A tyrosine on one strand of a bacterial PilZ domain-containing protein offers a binder both a ring to lie against and a hydroxyl to hydrogen bond with. That protein is our target, and around the tyrosine lie hydrophobic strand residues and loops rich in acidic side chains.

Here is the target: MGNQRESRRCRRFPVKGGVIALDSVYGEIIDMSFGGLSFRYTAYDDMTTEPAEFGIIFGGEELFFDNLPLTNVSDIVIDQEGDGAGEVRRRGMEFGNLVPEQVVTLARFIRQFSLEK

And here is the starting antibody Fv: VH: EVQLVESGGGLVQPGGSLRLSCAASGFTISNSGMSWVRQAPGKGLEWVATITSGRGRTYYLDSVKGRFTISRDSSKNTLYLQMNSLRAEDTAVYYCAPSRYNRYGYWGQGTLVTVSS VL: DIQMTQSPSSLSASVGDRVTITCKASQNIDKFLAWYQQKPGKAPKTLIYLAEYRATGVPSRFSGSGSGTDFTLTISSLQPEDFATYFCLQERSNLFTFGQGTKVEIK

The two are predicted to dock like this:
């Protein structure tokens, strides 16, 4: 089994060109691991959030996920950006139970859009 | 191959009730928000009600609030609209569809509700 | 509530024409806008979601653009099957609202 504590820590890959869409929010993916992701978005006063939902993820023009299970982990203010439309926030989410096809797609997404080589 | 089939429409007197069904196949109805949309003869599209994914929060057009109830049965993969205290202005074709990001383009064929004495 | 206003209400065009339809939101809806096509007697079909992404099977002559309050649907070379009514829908609020529609007719 090796080092169980270290194998539980999924490496995070900074990414560029990824977009995530949830019910009432969409944003640019900041990083991704095999355990979850984070993204930045502009918050509006009338937003509502669910503790868990299914997400849609694009890389460039390609739809990579149309049914990705996600659970909210964190949501913090990171900047007041641009024209003062609202707060820029970072949301961290964990994946729920992924089917094997989703795991393979995740690996492909990371390989294609990771900033690290 | 996603398919959405509405049923349960018909002719009903003012003050009457109907329950519409939207049976889904090739698509898990609880994984996304679902909406009922109606279209009166010769008119545009009008959103009626939405149930969100997961726990299923519900939202209604003001004129139907308190009279209509959207629900779903995940075991039957079916969306419902219970319509009570029907009025002449509720006469329309009723469609079901995913609320957002309907990336596969599917709507049901619609079911006609006629409220007339 | 968020109101959506389409322009024009109707237009006449010939096969091969470039057609542009606009939709204006009463407040900022970011990229939360969809476009639908409806032919007489038929259910609506999704063309565009998130302002710019084509639904499966939608021809590349359809494109969407915009963010915030101003959105455009463009048909680069109108085909006979494109004569229909087009609707926008704001997707930001769970109190969804459609535009009033734009009828595209043969000239």

Every structure and binding outcome we discuss is computed, and none is measured. Numbering runs sequentially along each chain. Antibody residues carry a VH or VL label, and unlabelled residues belong to the target.

Our tyrosine is Tyr26, which starts out surrounded by VL Asp30, Lys31, Phe32 and Leu50. VL Tyr49 and Tyr53 rest on Phe58, and VL Arg92 pairs with Asp46. From CDR-H3, VH Tyr101 lies against Ala21, Leu22 and Ile56, while VH Arg103 pairs with Asp66. Each design is built on the best so far, the baseline, and compared with it.

We begin with VH N31R + VL Y53F, and computed binding goes down. In CDR-H1, VH Arg31 still lies against Phe54 but lacks the asparagine's hydrogen bond to Asn67. In CDR-L2, VL Phe53 stays on Phe58 without the tyrosine's hydroxyl, and VL Lys31 slips off Tyr26. Either mutation could be responsible, and we keep neither.

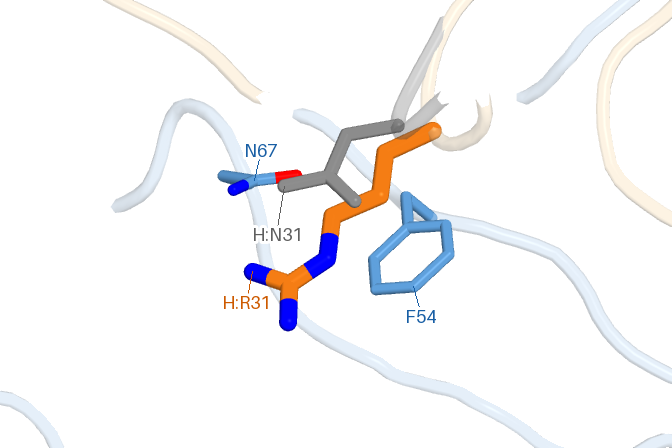
VH N31R beside Phe54 and Asn67, with the old side chain gray, the new one orange and target residues blue. Dashes in these pictures mark polar contacts in a single prediction; the text goes by what most predictions agree on, which may be fewer bonds.

VL F32R is predicted to stabilize the complex. The phenylalanine in CDR-L1 lay across Ser24, Val25 and Tyr26. Arginine keeps the Tyr26 contact and hydrogen bonds to the Ser24 backbone, while the backbone of VL Lys31 gains a hydrogen bond to Tyr26. A flexible chain with a polar tip may suit this spot better than a rigid ring. This becomes the baseline.

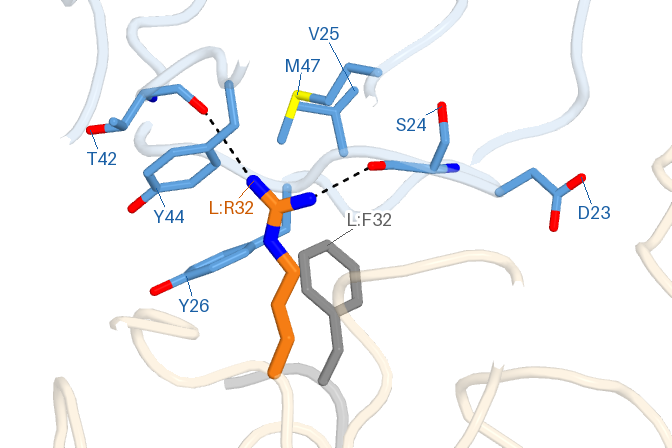
VL F32R with Ser24, Val25 and Tyr26.

With VH S53P + VH Y101T + VL Y53V + VL R92M, predicted affinity falls sharply. The model cannot settle on a reliable arrangement, so we have no new contacts to read. The old residues supplied a backbone hydrogen bond to Asp23, rings against Ile56 and Phe58, and the Asp46 salt bridge. Proline has no backbone NH to donate, threonine and valine are short, and methionine is uncharged, so any of them could contribute.

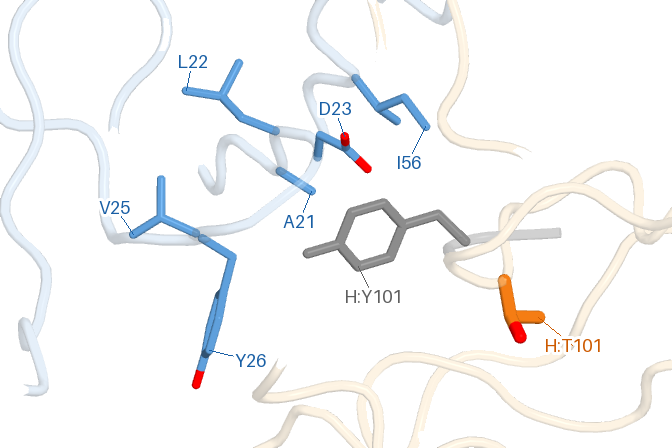
VH Y101T, laid onto the earlier design's pose, near Ala21, Leu22 and Ile56.

VL R32L leaves computed binding about level. Leucine keeps the packing on Tyr26 and gives up the hydrogen bond to the Ser24 backbone. That refines our reading of the arginine: its polar tip seems dispensable, and fitting against Tyr26 may matter more. The baseline keeps arginine.

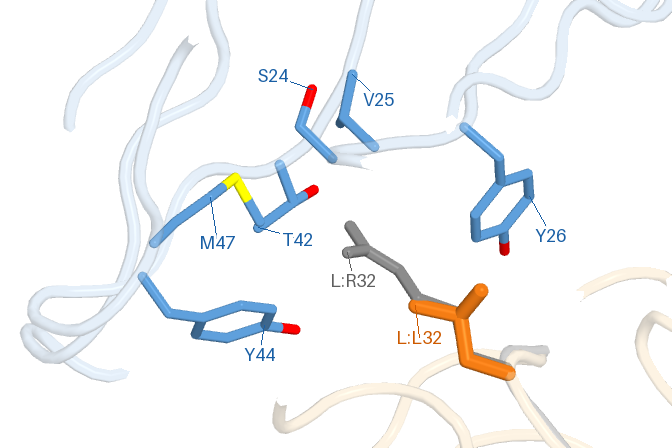
VL R32L with Ser24 and Tyr26.

VL R32S + VL Y53G underperforms in silico by a wide margin. VL Ser32 only grazes Tyr26, and VL Gly53 has no side chain to offer Phe58. The antibody shifts, and hydrogen bonds to Leu22, Tyr44 and Thr48 disappear. Uncovering both aromatic residues probably removes support for the pose, though we cannot divide the cost.

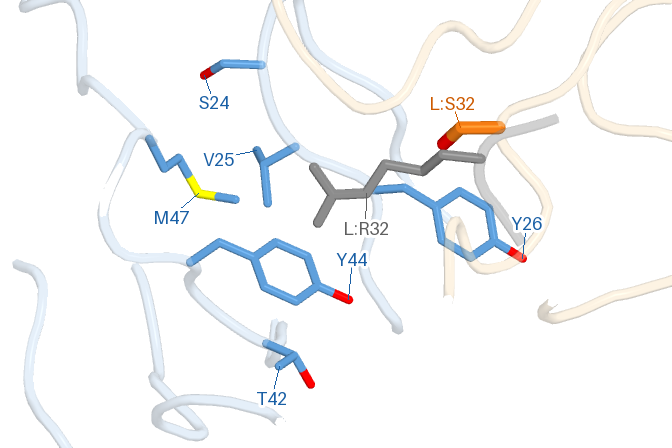
VL R32S with Ser24, Val25 and Tyr26.

For VH T52H + VH R57S, in CDR-H2, predicted affinity is essentially unchanged. Threonine hardly reached Asp23, whereas histidine packs against it and forms a hydrogen bond. Serine gives up the arginine's salt bridge to Glu50 and its hold on Thr48, which now hydrogen bonds to VH Tyr59 and VL Asn94. Gains and losses may cancel, and the baseline stays.

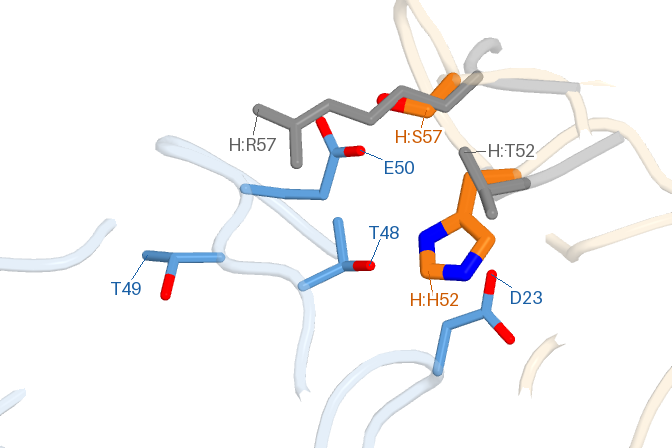
VH T52H + VH R57S with Asp23, Thr48 and Glu50.

VL R92Y is predicted to destabilize the complex. In CDR-L3, the tyrosine keeps contact with Tyr44 and adds Met47, but it cannot form the salt bridge to Asp46. VL Asp30 also lets go of Tyr44. The added packing apparently fails to make up for these losses, so arginine stays.

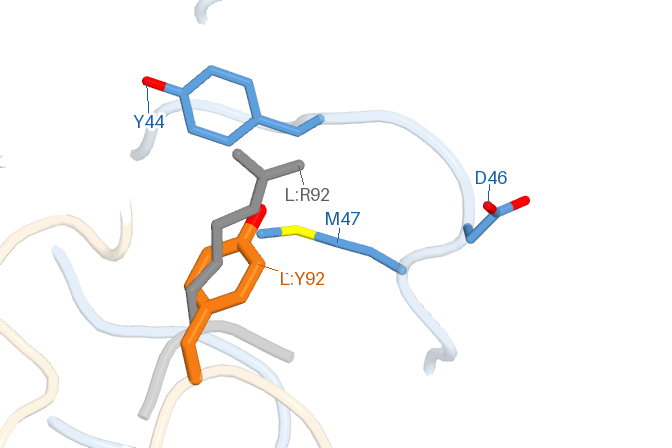
VL R92Y with Tyr44, Asp46 and Met47.

Computed binding goes down steeply with VH T52Y + VH R57Y + VH Y101G + VL K31F. The new rings all find partners: VH Tyr52 meets Ser24, VH Tyr57 meets Glu50 and VL Phe31 meets Tyr26. But the Glu50 salt bridge and the VL Lys31 backbone bond to Tyr26 are gone, and VH Gly101 abandons Ala21, Leu22 and Ile56. Emptying that hydrophobic patch is a plausible cause, although it is not tested alone.

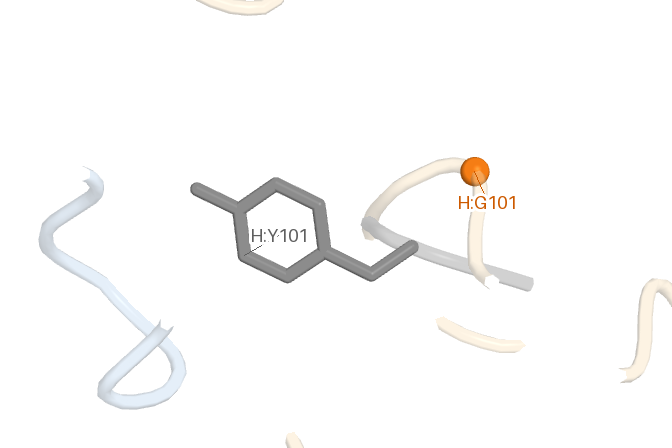
VH Y101G, with the old binder laid onto the new pose and no target residue close enough to draw.

VH N31R + VH T52H + VH R55G + VH R57S outperforms the baseline in silico. VH Arg31 again keeps Phe54 and loses Asn67. VH His52 hydrogen bonds to both Asp23 and Ser24. Where VH Arg55 only brushed Glu50, the glycine backbone now hydrogen bonds to it, as does VH Ser57 in place of the old salt bridge. VH Tyr101 moves its hydrogen bond from the backbone of Leu22 to that of Asp23.

Smaller residues may let CDR-H2 settle closer to these acidic loops. Only VH R55G is new to us, but this combination is new too, so we cannot credit the glycine alone. All four mutations enter the baseline.

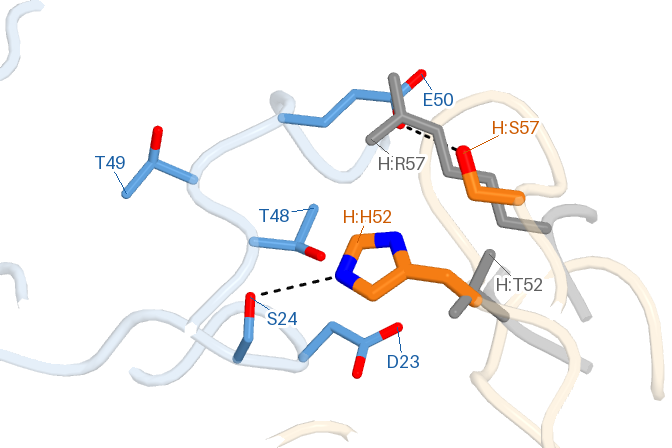
VH T52H + VH R57S with Asp23, Ser24, Thr48 and Glu50.

VH R31K + VL R32T + VL Y49E + VL L50G is predicted to destabilize the complex severely. VH Lys31 preserves the Phe54 contact. VL Arg32, which in this baseline also reaches Met47 and the Thr42 backbone, gives way to a threonine touching only Tyr26. VL Gly50 leaves Tyr26, the framework's VL Glu49 leaves Phe58, and the antibody shifts. Again, lost cover on these two rings is a likely explanation.

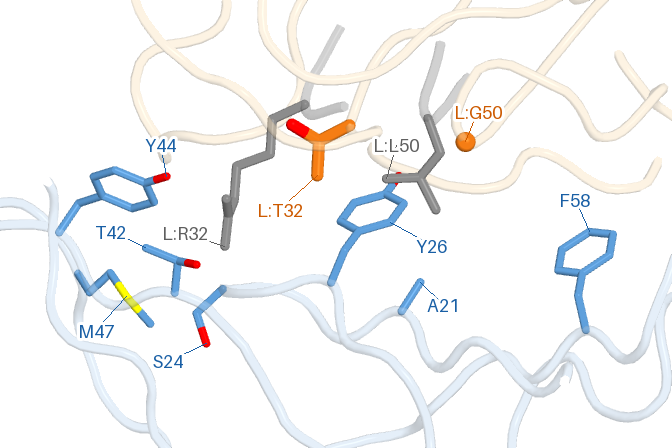
VL R32T + VL L50G with Tyr26, Thr42, Met47 and Phe58.

VH I29V makes no appreciable difference to computed binding. Neither side chain holds a steady contact with the target, so trimming a methyl group from this CDR-H1 position seems to go unnoticed. We keep isoleucine.

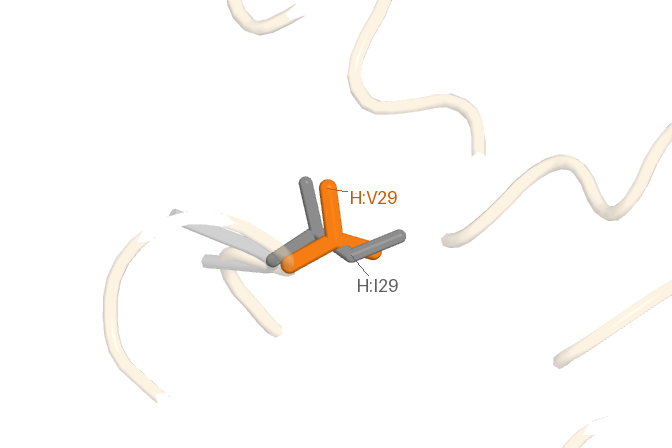
VH I29V, with no target residue near enough to draw.

Predicted affinity falls with VH R100G + VH R103Y. These CDR-H3 arginines formed salt bridges with Asp23 and Asp66, respectively. The glycine now scarcely meets Asp23, and the tyrosine packs on Leu63 and Asp66 without a charge to pair. VH Tyr101 also loses Ile56 and its bond to the Asp23 backbone. Positive charge probably suits this acidic surface, though neither arginine is tested separately.

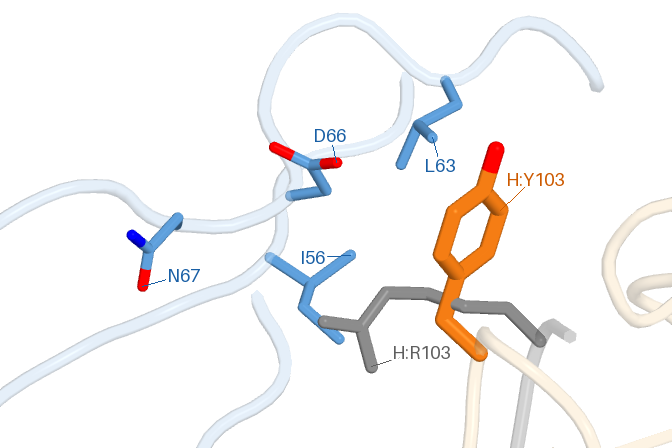
VH R103Y with Ile56, Leu63 and Asp66.

VH Y101A + VL Y49K strongly underperforms in silico. Alanine touches Leu22 and Asp23, but lacks the tyrosine's reach to Ala21 and Ile56 and its bond to the Asp23 backbone. VL Lys49 makes no lasting contact where a ring rested on Phe58. Asp23 also loses its salt bridge with VH Arg100 and its hydrogen bond with VH His52. Both rings may help seat the antibody, but they are removed together here.

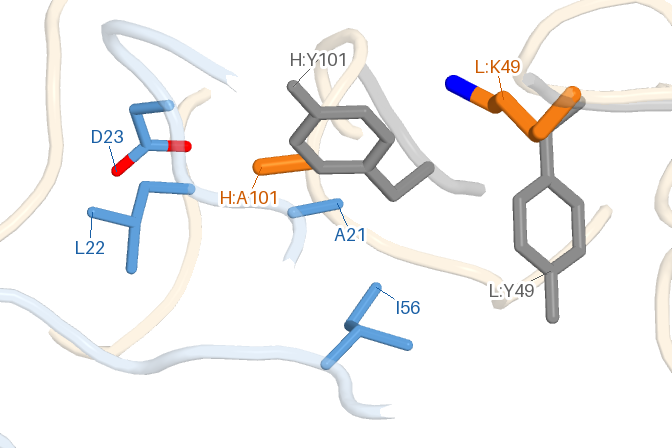
VH Y101A + VL Y49K, with the old binder laid onto the new pose, and Ala21, Leu22, Asp23 and Ile56.

With VH G33S, predicted affinity holds roughly steady. The glycine in CDR-H1 was only just in reach of Asp23, while serine hydrogen bonds to it through both backbone and side chain. Asp23 already has polar partners, so more may add little. The baseline keeps glycine.

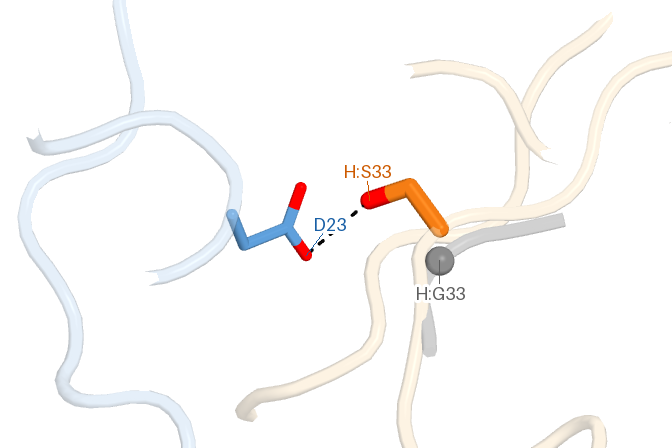
VH G33S beside Asp23.

Computed binding goes up with VH Y104T + VL E91L. In CDR-H3, threonine drops the tyrosine's hydrogen bond to Asp66, and VL position 91, in CDR-L3, has no steady target contact before or after. Elsewhere, VH Ser53 packs on Asp23, VH Tyr59 packs on Thr48, and VL Asn28 hydrogen bonds to Tyr44. The mutated residues' own contacts do not explain the gain, which might come from loop positioning or from less negative charge near an acidic target. We carry both forward.

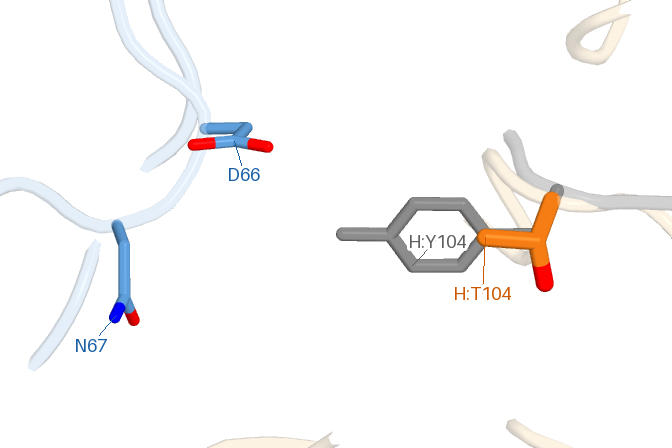
VH Y104T with Asp66 and Asn67.

VH S53I + VH G54K + VL R32F + VL S93N brings a large fall in predicted affinity. VH Ile53 touches Asp23 without the serine's hydrogen bonds, and VH Lys54, like the glycine before it, only skims Glu50. VL Phe32 sits on Val25 and Tyr26, giving up Thr42 and Met47, while VL Asn93 loses the serine's contact with Asp46. The pose moves. The result fits the earlier preference for arginine over phenylalanine, but any of these mutations may contribute.

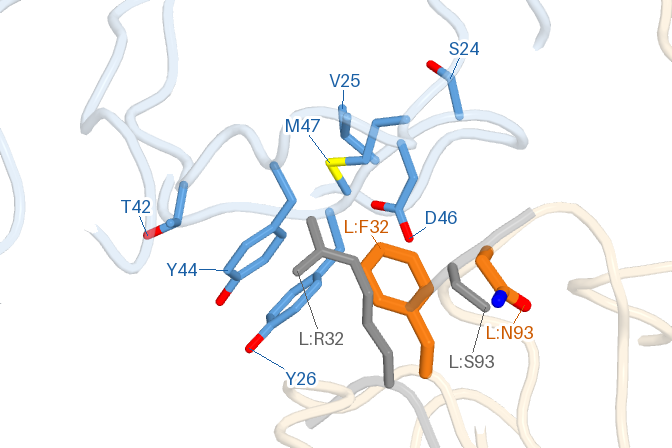
VL R32F + VL S93N with Val25, Tyr26, Thr42, Asp46 and Met47.

The best design overall therefore carries VH N31R + VH T52H + VH R55G + VH R57S + VH Y104T + VL F32R + VL E91L. It far outperforms the starting antibody in silico, and its interface is modelled with confidence.

Here is its sequence: VH: EVQLVESGGGLVQPGGSLRLSCAASGFTISRSGMSWVRQAPGKGLEWVATIHSGGGSTYYLDSVKGRFTISRDSSKNTLYLQMNSLRAEDTAVYYCAPSRYNRTGYWGQGTLVTVSS VL: DIQMTQSPSSLSASVGDRVTITCKASQNIDKRLAWYQQKPGKAPKTLIYLAEYRATGVPSRFSGSGSGTDFTLTISSLQPEDFATYFCLQLRSNLFTFGQGTKVEIK

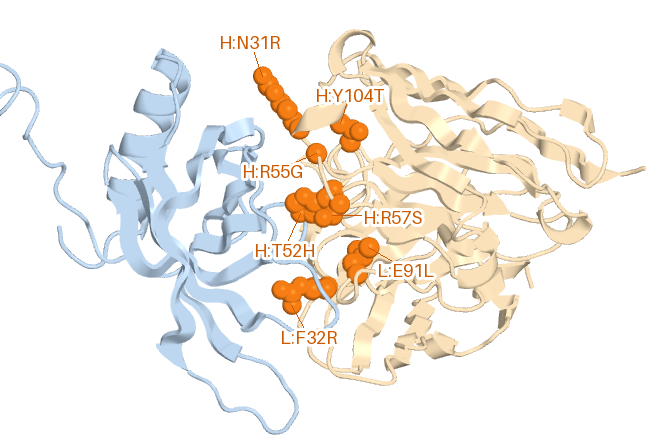
The whole final complex, with the target pale blue, the binder pale orange and side chains that differ from the start as orange spheres.

So what does this target want from a binder? The predictions favor keeping its hydrophobic residues covered. Tyr26 is held by VL positions 30 to 32 and VL Leu50, with arginine or leucine preferred to phenylalanine at VL position 32. Phe58 takes the rings of VL Tyr49 and Tyr53, and Ala21 and Ile56 take VH Tyr101. Every design that replaces one of those tyrosines with a non-aromatic residue suffers a large predicted loss, though always alongside other mutations.

At the acidic loops, the predictions favor arginines: VL Arg92 for Asp46, which is tested on its own, and VH Arg100 and Arg103 for Asp23 and Asp66. In CDR-H2 they favor hydrogen bonding from VH His52 and Ser53 toward Asp23, together with compact VH Gly55 and Ser57 beside Glu50. They argue against stripping bulk from around Tyr26, Phe58 and Ile56, against trading those arginines for uncharged residues, and against assuming that an extra hydrogen bond will raise computed binding.